# A minibinder on the helical face of a hydrolase

The surface covered by this minibinder was a largely helical face of a haloacid dehalogenase-like hydrolase from unclassified Eubacteriales. Leucines, phenylalanines and alanines made much of it nonpolar, while arginines and lysines added positive charge.

Target sequence: MRIDVYDFDGTIYDGDSTVDFTRFCLRRHPGVLAGLPKFLGTSLLLAAGRRSLTQFKSVLFGEMARRFNLETEAELFWQAEATRAKLGKWFFDRPRDLPIVIASASPEFELQYAAKLLGVPTLIGTKCDVKTGALIGKNCKGEEKLRRIEQNIGPFEIRAMYTDDAKADGPLLAAAQEGYIVTHGALALFQG

Starting binder, 63 residues: EDSLLTDERFKRIVKRYLKRVAREMKEDDDESDDDKEEKKQQIAFLIYVLFGDDAKEVAAEIF

Computed backbone of the complex, before any changes:
């Protein structure tokens, strides 16, 4: 199957959607901040080498999931005009003659509504148990993006890869026939 | 006001705490560069979540 692949944060979305989603939730549900001493204490365990970024985010999403429905909040987040304004208009000018895949390190539950707004049925992201907030499996980053795409659609070839971070998406850029670096919607051909 | 996220006393306390955490991370000579970068990313995530538009300035103070 021949496809075009897009990173999401910093590429289609101008910023970090997981940060913006988390801030959106904290403003609407300030009770999550009652868990802040726990988050800060976990940061010391992190400094001691006892936690990964995935484990840390899982603690935060867990506190959120205990107080509200994560999927409902993600839907509300993407309904907000300020959020949708950060979706790059340049994306809608790109070819749609091949299937499009969005491959992101951000949680799938968070991005599912953005993918619908963009008309992209294939979204590959980090898995999350929305009932507990726990992030599941490997972070969908780098080589893992290639593995997860193949698991979803079978054997594939990449025509174009779009990313804002050539280092992070090096494996995808190396596998693509054409690579593009995106800087605030301006596209530059990746030269390797 | 609308939330603790805009309270200046809260911000100062959190910033001071994160500075201490970041300093302890830098002083661990036994960790790999990848482990240090992962920890920095976790602190940066907190800075951006808690400080919003001020986060770049706060990150510069902390790192």
């Amino acid at each position: 199957m021949r496809i075009d692949v897009y990173d999401f944060d910093g590429t289609i979305y101008d910023g970090d959607s997981t940060v913006d989603f988390t801030r959106f939730c904290l403003r609407r549900h300030p009770g999550v901040l009652a868990g802040l001493p726990k988050f800060l204490g976990t940061s010391l365990l992190l400094a001691a080498g006892r936690r990964s970024l995935t484990q840390f985010k899982s603690v935060l999403f867990g506190e959120m999931a205990r107080r509200f429905n994560l999927e409902t909040e993600a839907e509300l987040f993407w309904q907000a005009e300020a959020t949708r304004a950060k979706l790059g208009k340049w994306f809608f000018d790109r070819p749609r003659d091949l299937p499009i895949v969005i491959a992101s390190a951000s949680p799938e539950f968070e991005l599912q509504y953005a993918a619908k707004l963009l008309g992209v049925p294939t979204l590959i992201g980090t898995k999350c148990d929305v009932k507990t907030g726990a992030l599941i499996g490997k972070n969908c980053k780098g080589e893992e993006k290639l593995r997860r795409i193949e698991q979803n659609i079978g054997p594939f070839e990449i025509r174009a890869m779009y990313t804002d971070d050539a280092k992070a998406d090096g494996p995808l850029l190396a596998a693509a026939q054409e690579g593009y670096i995106v800087t605030h919607g301006a596209l530059a051909l990746f030269q390797g | 006001e609308d939330s603790l996220l805009t309270d200046e006393r809260f911000k100062r306390i959190v910033k001071r705490y994160l500075k201490r955490v970041a300093r302890e991370m830098k002083e661990d000579d036994d960790e790999s560069d990848d482990d240090k970068e992962e920890k920095k990313q976790q602190i940066a995530f907190l800075i951006y979540v808690l400080f919003g538009d001020d986060a770049k300035e706060v990150a510069a103070e902390i790192f």

All structures were generated by computation, and all effects on binding were predicted from them rather than measured. Residues below belong to the binder unless marked as the target's.

Initially, the binder's first helix lay along target L36, L40, L44 and A47, and its second met a patch including target V19, L53, F56 and L60. Each step made replacements in the parent sequence, the best design up to that point, and was compared with it.

## 1. E24I/I43L

Predicted affinity rose with E24I/I43L, which became the parent sequence. In the first helix, E24 had only grazed target L44, whereas isoleucine packed against target A47. In the second, L43 brushed target S43, where I43 had lacked a stable partner. A nonpolar side chain plausibly suited the alanine, although neither replacement was tested alone.

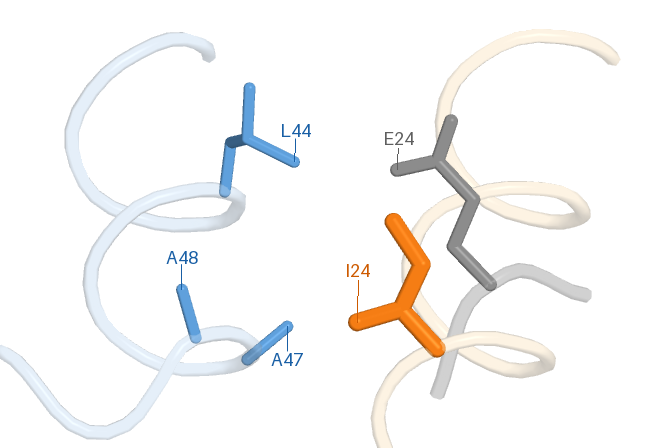
E24I beside target L44, A47 and A48, with the old side chain gray, the new one orange and target residues blue. In every panel, a dashed line is a polar contact in that particular model; the description keeps to bonds found in a majority of the models.

## 2. V21A

V21A gave a better predicted binder and was kept. Valine in the first helix had contacted target S43 and L44, and alanine retained only the latter. Y17 gained packing on that leucine but lost its hydrogen bond to the backbone of target L40, while D2 gained a backbone hydrogen bond to target R23. The smaller side chain may have let the helix settle more favorably.

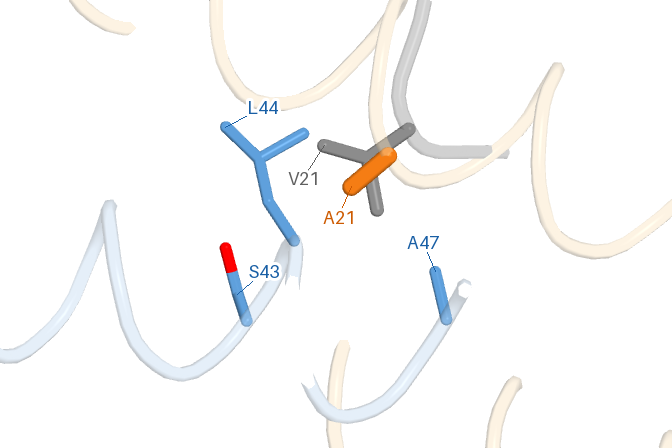
V21A with target S43, L44 and A47.

## 3. L18F

L18F raised predicted affinity and was carried forward. Both side chains rested on target L40 from the first helix. New contacts appeared in the second helix, between L43 and target S43 and F56, and between F45 and target K57, suggesting that the ring acted partly by adjusting the fit elsewhere.

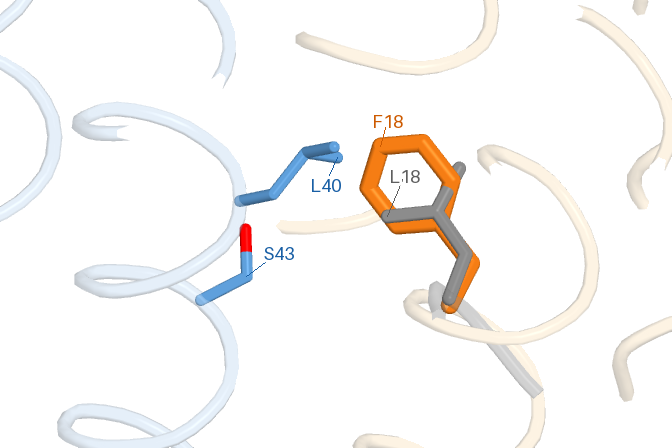
L18F with target L40 and S43.

## 4. K11R/I24K/Q41E

With K11R/I24K/Q41E, predicted affinity fell, and the parent sequence stood. Position 11 had no lasting target contact either way. K24 gave up packing on target A47 and A48 to skim target L46, and E41, in the second helix, lost glutamine's hydrogen bond to target K141. Either loss could have mattered, and the binder also shifted.

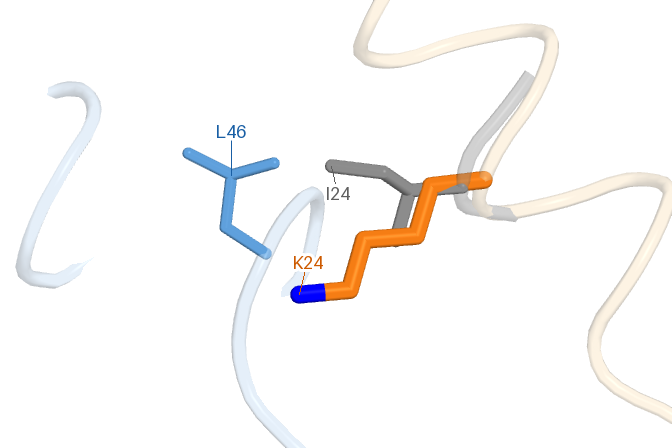
I24K near target L46, with the old binder laid onto the new pose.

## 5. D2E/A21I/L50D

D2E/A21I/L50D was a far poorer predicted binder and was discarded. The binder sat differently, with I21 on target F56 where alanine had met target L44. Position 2, in the N-terminal loop, lost its salt bridge and hydrogen bond to target R23, and position 50, in the second helix, left target L36. Aspartate is costly to bury against leucine, but its share of the damage was unresolved.

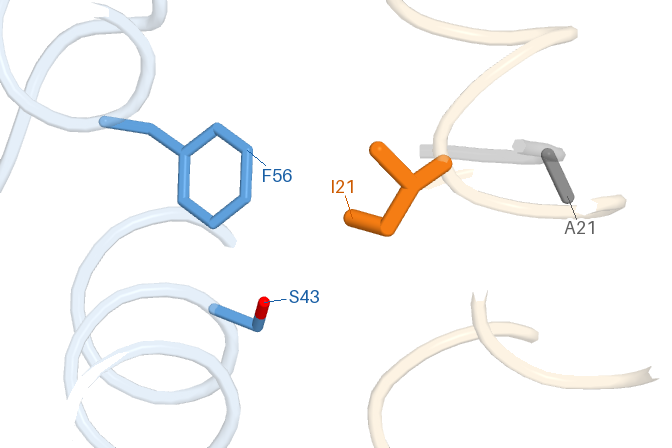
A21I with target S43 and F56, the old binder superimposed on the new pose.

## 6. R20I

R20I lowered predicted affinity and was not kept. Both residues packed against target L44 from the first helix, but E38 lost a salt bridge to target K141. Arginine's long, flexible chain may have fitted better than a branched one, though the local contact showed no difference.

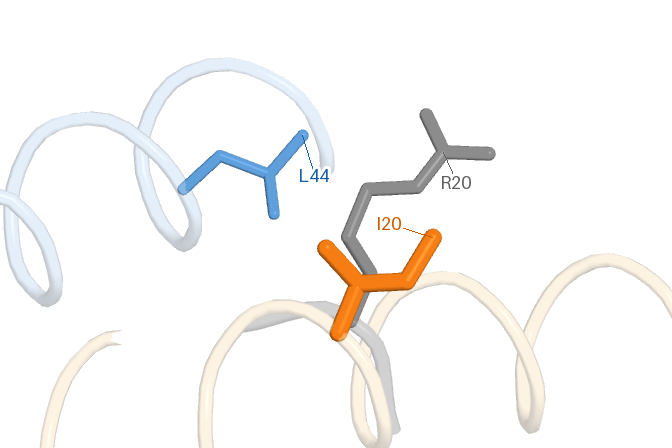
R20I beside target L44.

## 7. G52D

Predicted affinity fell sharply with G52D, so glycine stayed. This loop position had scarcely reached target R23, and aspartate formed salt bridges to both target R23 and R27. However, D2 lost its bonds to target R23, and L4 left target L26. The new charge apparently displaced the N-terminal loop, costing more than it contributed. Losing glycine's backbone freedom may also have hurt.

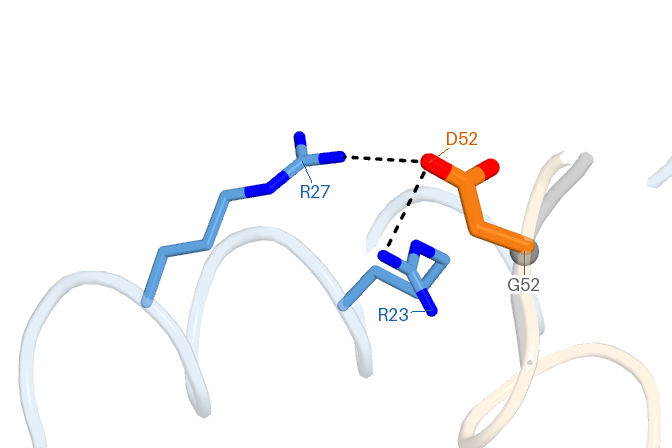
G52D with target R23 and R27.

## 8. A21N/F45Y

A21N/F45Y made a much poorer predicted binder and was dropped. N21 lost alanine's contact with target L44. In the second helix, F45 had nestled among target T18, V19, K57 and L60. Tyrosine reached target F56 and hydrogen-bonded to target T22, but left target T18 and L60. Both replacements added polarity at packing sites, and either could have been responsible.

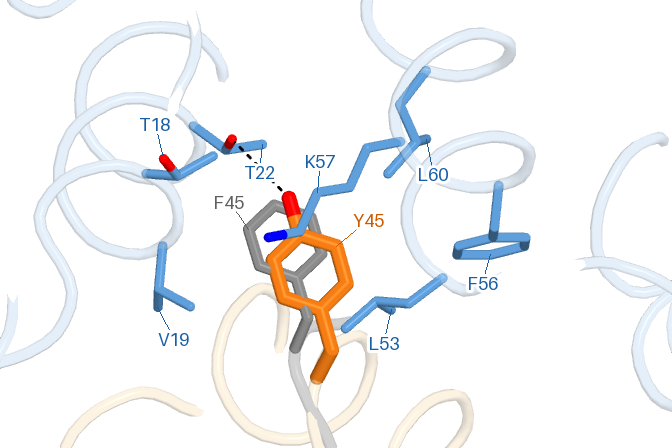
F45Y among target T18, V19, T22, L53, F56, K57 and L60.

## 9. L5Q

L5Q caused a large fall in predicted affinity, and leucine was retained. Its light touch on target L36, made from the N-terminal loop, disappeared with glutamine. So marginal a contact did not explain the size of the effect.

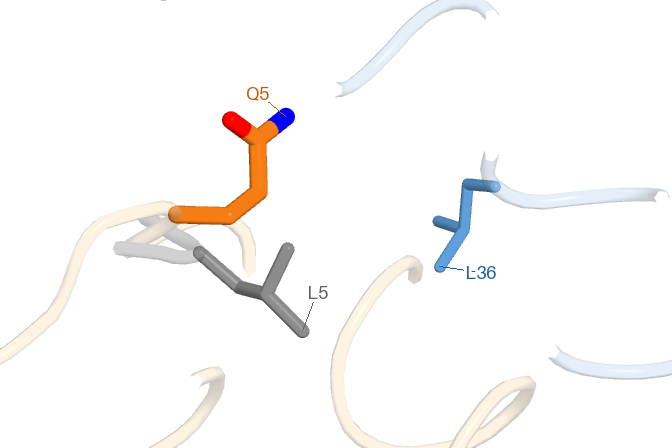
L5Q near target L36.

## 10. I24L/L46F/L50Q

I24L/L46F/L50Q was rejected as a far poorer predicted binder. In the parent sequence, I24 had covered target A47 and A48, L46 of the second helix had met target F39 and F56, and L50 had met target L36. The variant could not be placed reliably, leaving its contacts unknown. Crowding at 46 and polarity at 50 were possible causes.

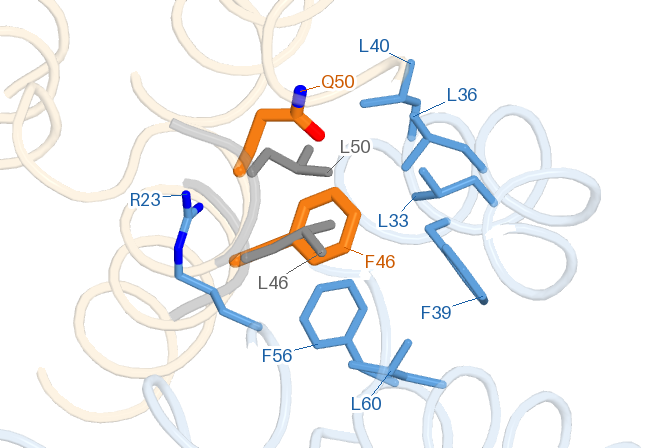
L46F/L50Q with target residues including L36, F39 and F56.

## 11. D2L/A21V

Predicted affinity declined with D2L/A21V, which was set aside. L2 kept the backbone hydrogen bond to target R23 but could not form the salt bridge, although E1 now paired with target R23 and R27. V21 still met target L44, while Y17 and R20 lost it, consistent with the preference for alanine in step 2.

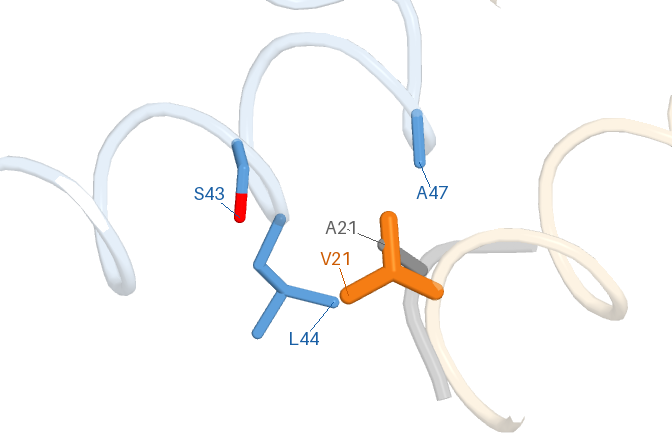
A21V with target S43, L44 and A47.

## 12. I13L/R20E

I13L/R20E yielded a poorer predicted binder, leaving the parent sequence unchanged. Position 13, in the first helix, had no persistent target contact before or after, and E20 still lay against target L44. Farther away, L43 lost target F56 and F45 lost target K57. The charge reversal may have contributed, but it was not isolated.

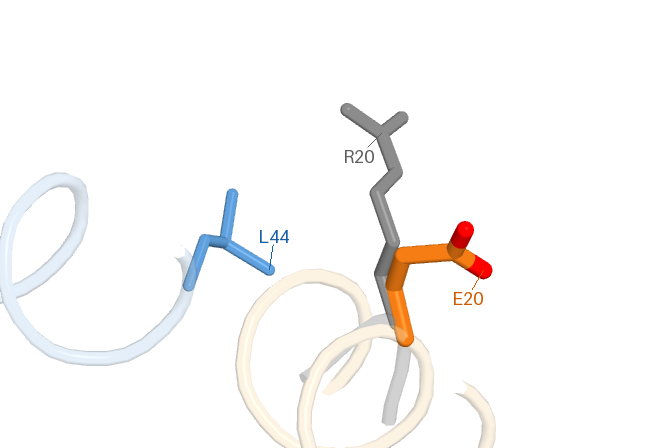
R20E beside target L44.

## 13. D2E/L46V/L50Q

With D2E/L46V/L50Q, predicted affinity dropped steeply, and none was kept. The original residues had engaged target R23, F39, F56 and L36, but no trustworthy arrangement emerged for the variant. As in steps 5 and 10, a polar residue at 50 accompanied a large loss, always alongside other replacements.

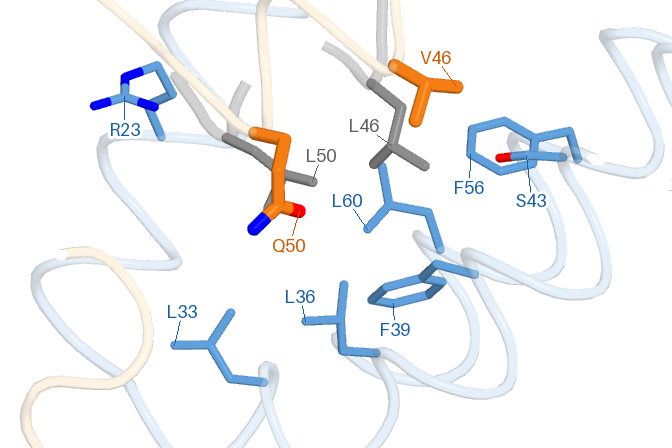
L46V/L50Q with target residues including L36, F39 and F56.

## 14. V49I

V49I reduced predicted affinity, so valine remained. Both residues, in the second helix, packed against target V19 and T22 and made a backbone hydrogen bond to target R23. The extra carbon may have nudged the helix, since L43 parted from target F56 and F45 from target K57.

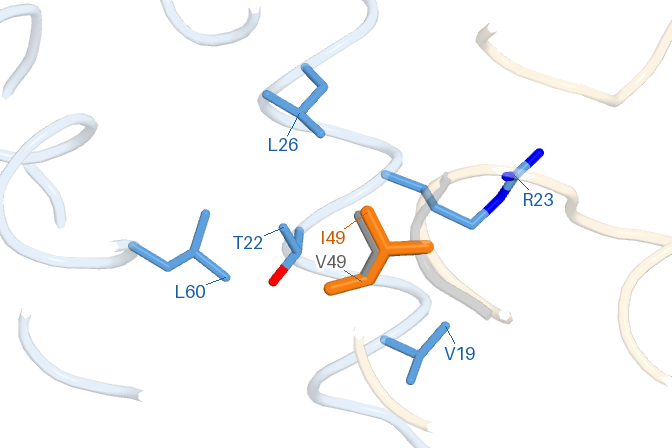
V49I with target V19, T22, R23, L26 and L60.

## 15. F10Q/F18L/Q42G

F10Q/F18L/Q42G was a better predicted binder and became the parent sequence. In the first helix, Q10 and L18 preserved contacts with target L36 and L40, respectively. In the second, glycine only grazed target L46, L53 and F56, the last two of which glutamine had packed against. V14 gained target L36, and the hydrogen bond from K39 moved from the backbone of target L46 to that of target A47. Reduced bulk may have allowed the helices to reseat, but no single replacement could be credited, including the reversal of step 3.

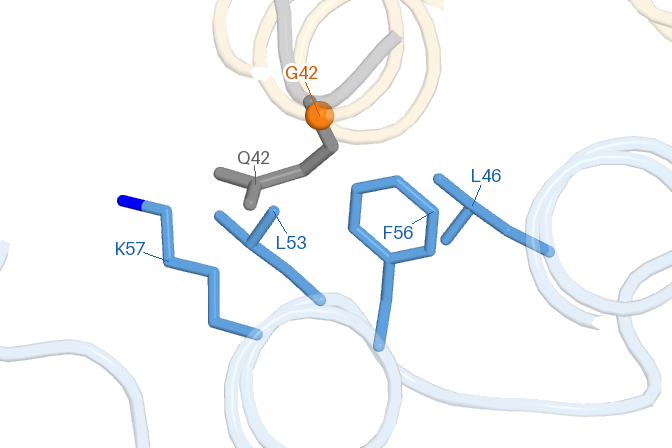
Q42G with target L46, L53, F56 and K57.

## 16. L5M/I24E/E38R

Predicted affinity fell greatly with L5M/I24E/E38R, which was discarded. M5, like leucine, merely brushed target L36, and R38 loosened the second helix's contact with target L53. E24 lost target A47 and A48, and neighboring M25 also lost target A47. This fitted a nonpolar preference at 24 without proving it.

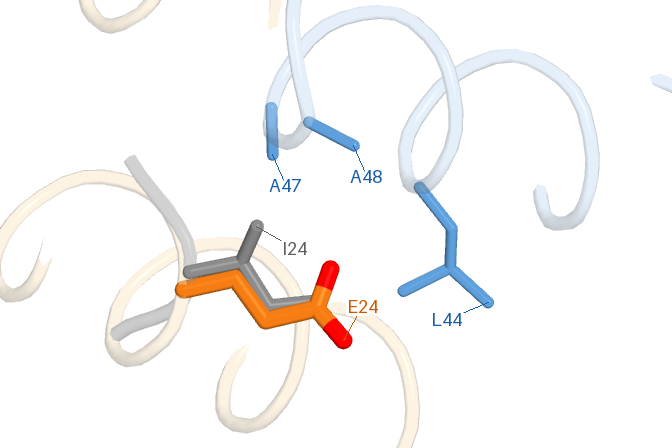
I24E with target L44, A47 and A48.

## 17. L50W

L50W produced a poorer predicted binder and was not adopted. Leucine had contacted target L36, and tryptophan additionally reached target L26, L33 and F39. Meanwhile, binder L46 lost target F39 and L18 lost target L40, suggesting that the large ring gained its contacts at the expense of existing packing.

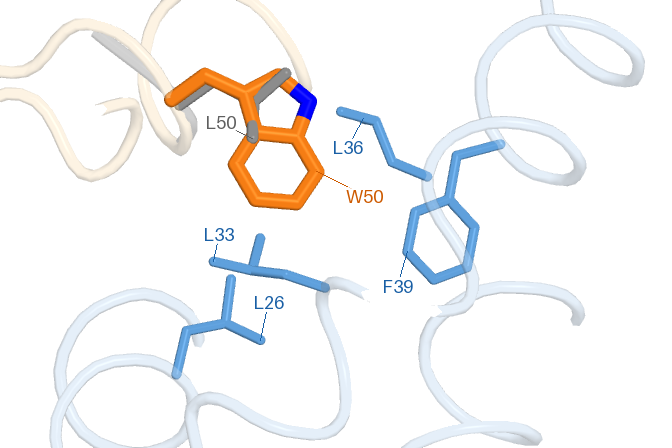
L50W among target L26, L33, L36 and F39.

## The final design and the target's preferences

The best design came from step 15 and was a far better predicted binder than the start. It carried F10Q/V21A/E24I/Q42G/I43L, and its interface was modelled with confidence.

Final sequence: EDSLLTDERQKRIVKRYLKRAARIMKEDDDESDDDKEEKKQGLAFLIYVLFGDDAKEVAAEIF

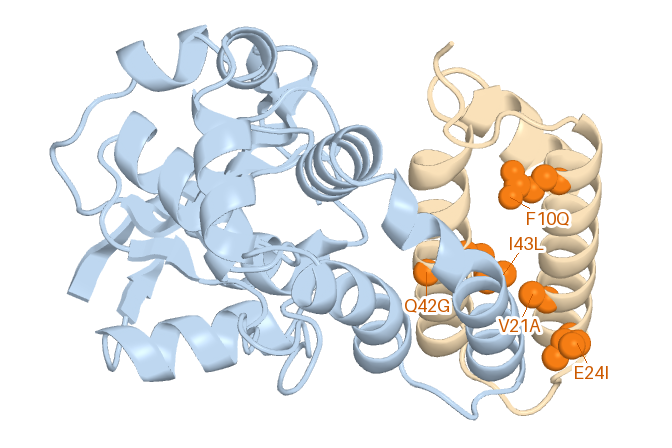
The final complex, with the target pale blue, the binder pale orange and side chains that differ from the start as orange spheres.

The predictions favored closely fitted nonpolar packing from both helices. In the first, V14, Y17, L18, R20, A21, I24 and M25 followed the target's ridge from L36 to A48. Small alanine was preferred at 21, arginine at 20 and, on evidence from combined replacements, isoleucine at 24. In the second, the favored set was phenylalanine at 45 and valine at 49 around target V19, leucine at 46 against target F39 and F56, and leucine at 50 against target L36. Glycine at 42 was supported only in combination.

In the N-terminal loop, the predictions favored keeping L5, along with an arrangement in which acidic D2 and nonpolar L4 engaged target R23 and R27. They argued against a competing aspartate at 52, extra bulk at 21, 49 or 50 and, less directly, polar groups at 21, 24, 45 or 50. Added salt bridges or broader packing did not raise predicted affinity at 52 or 50, where they came with the loss of established contacts.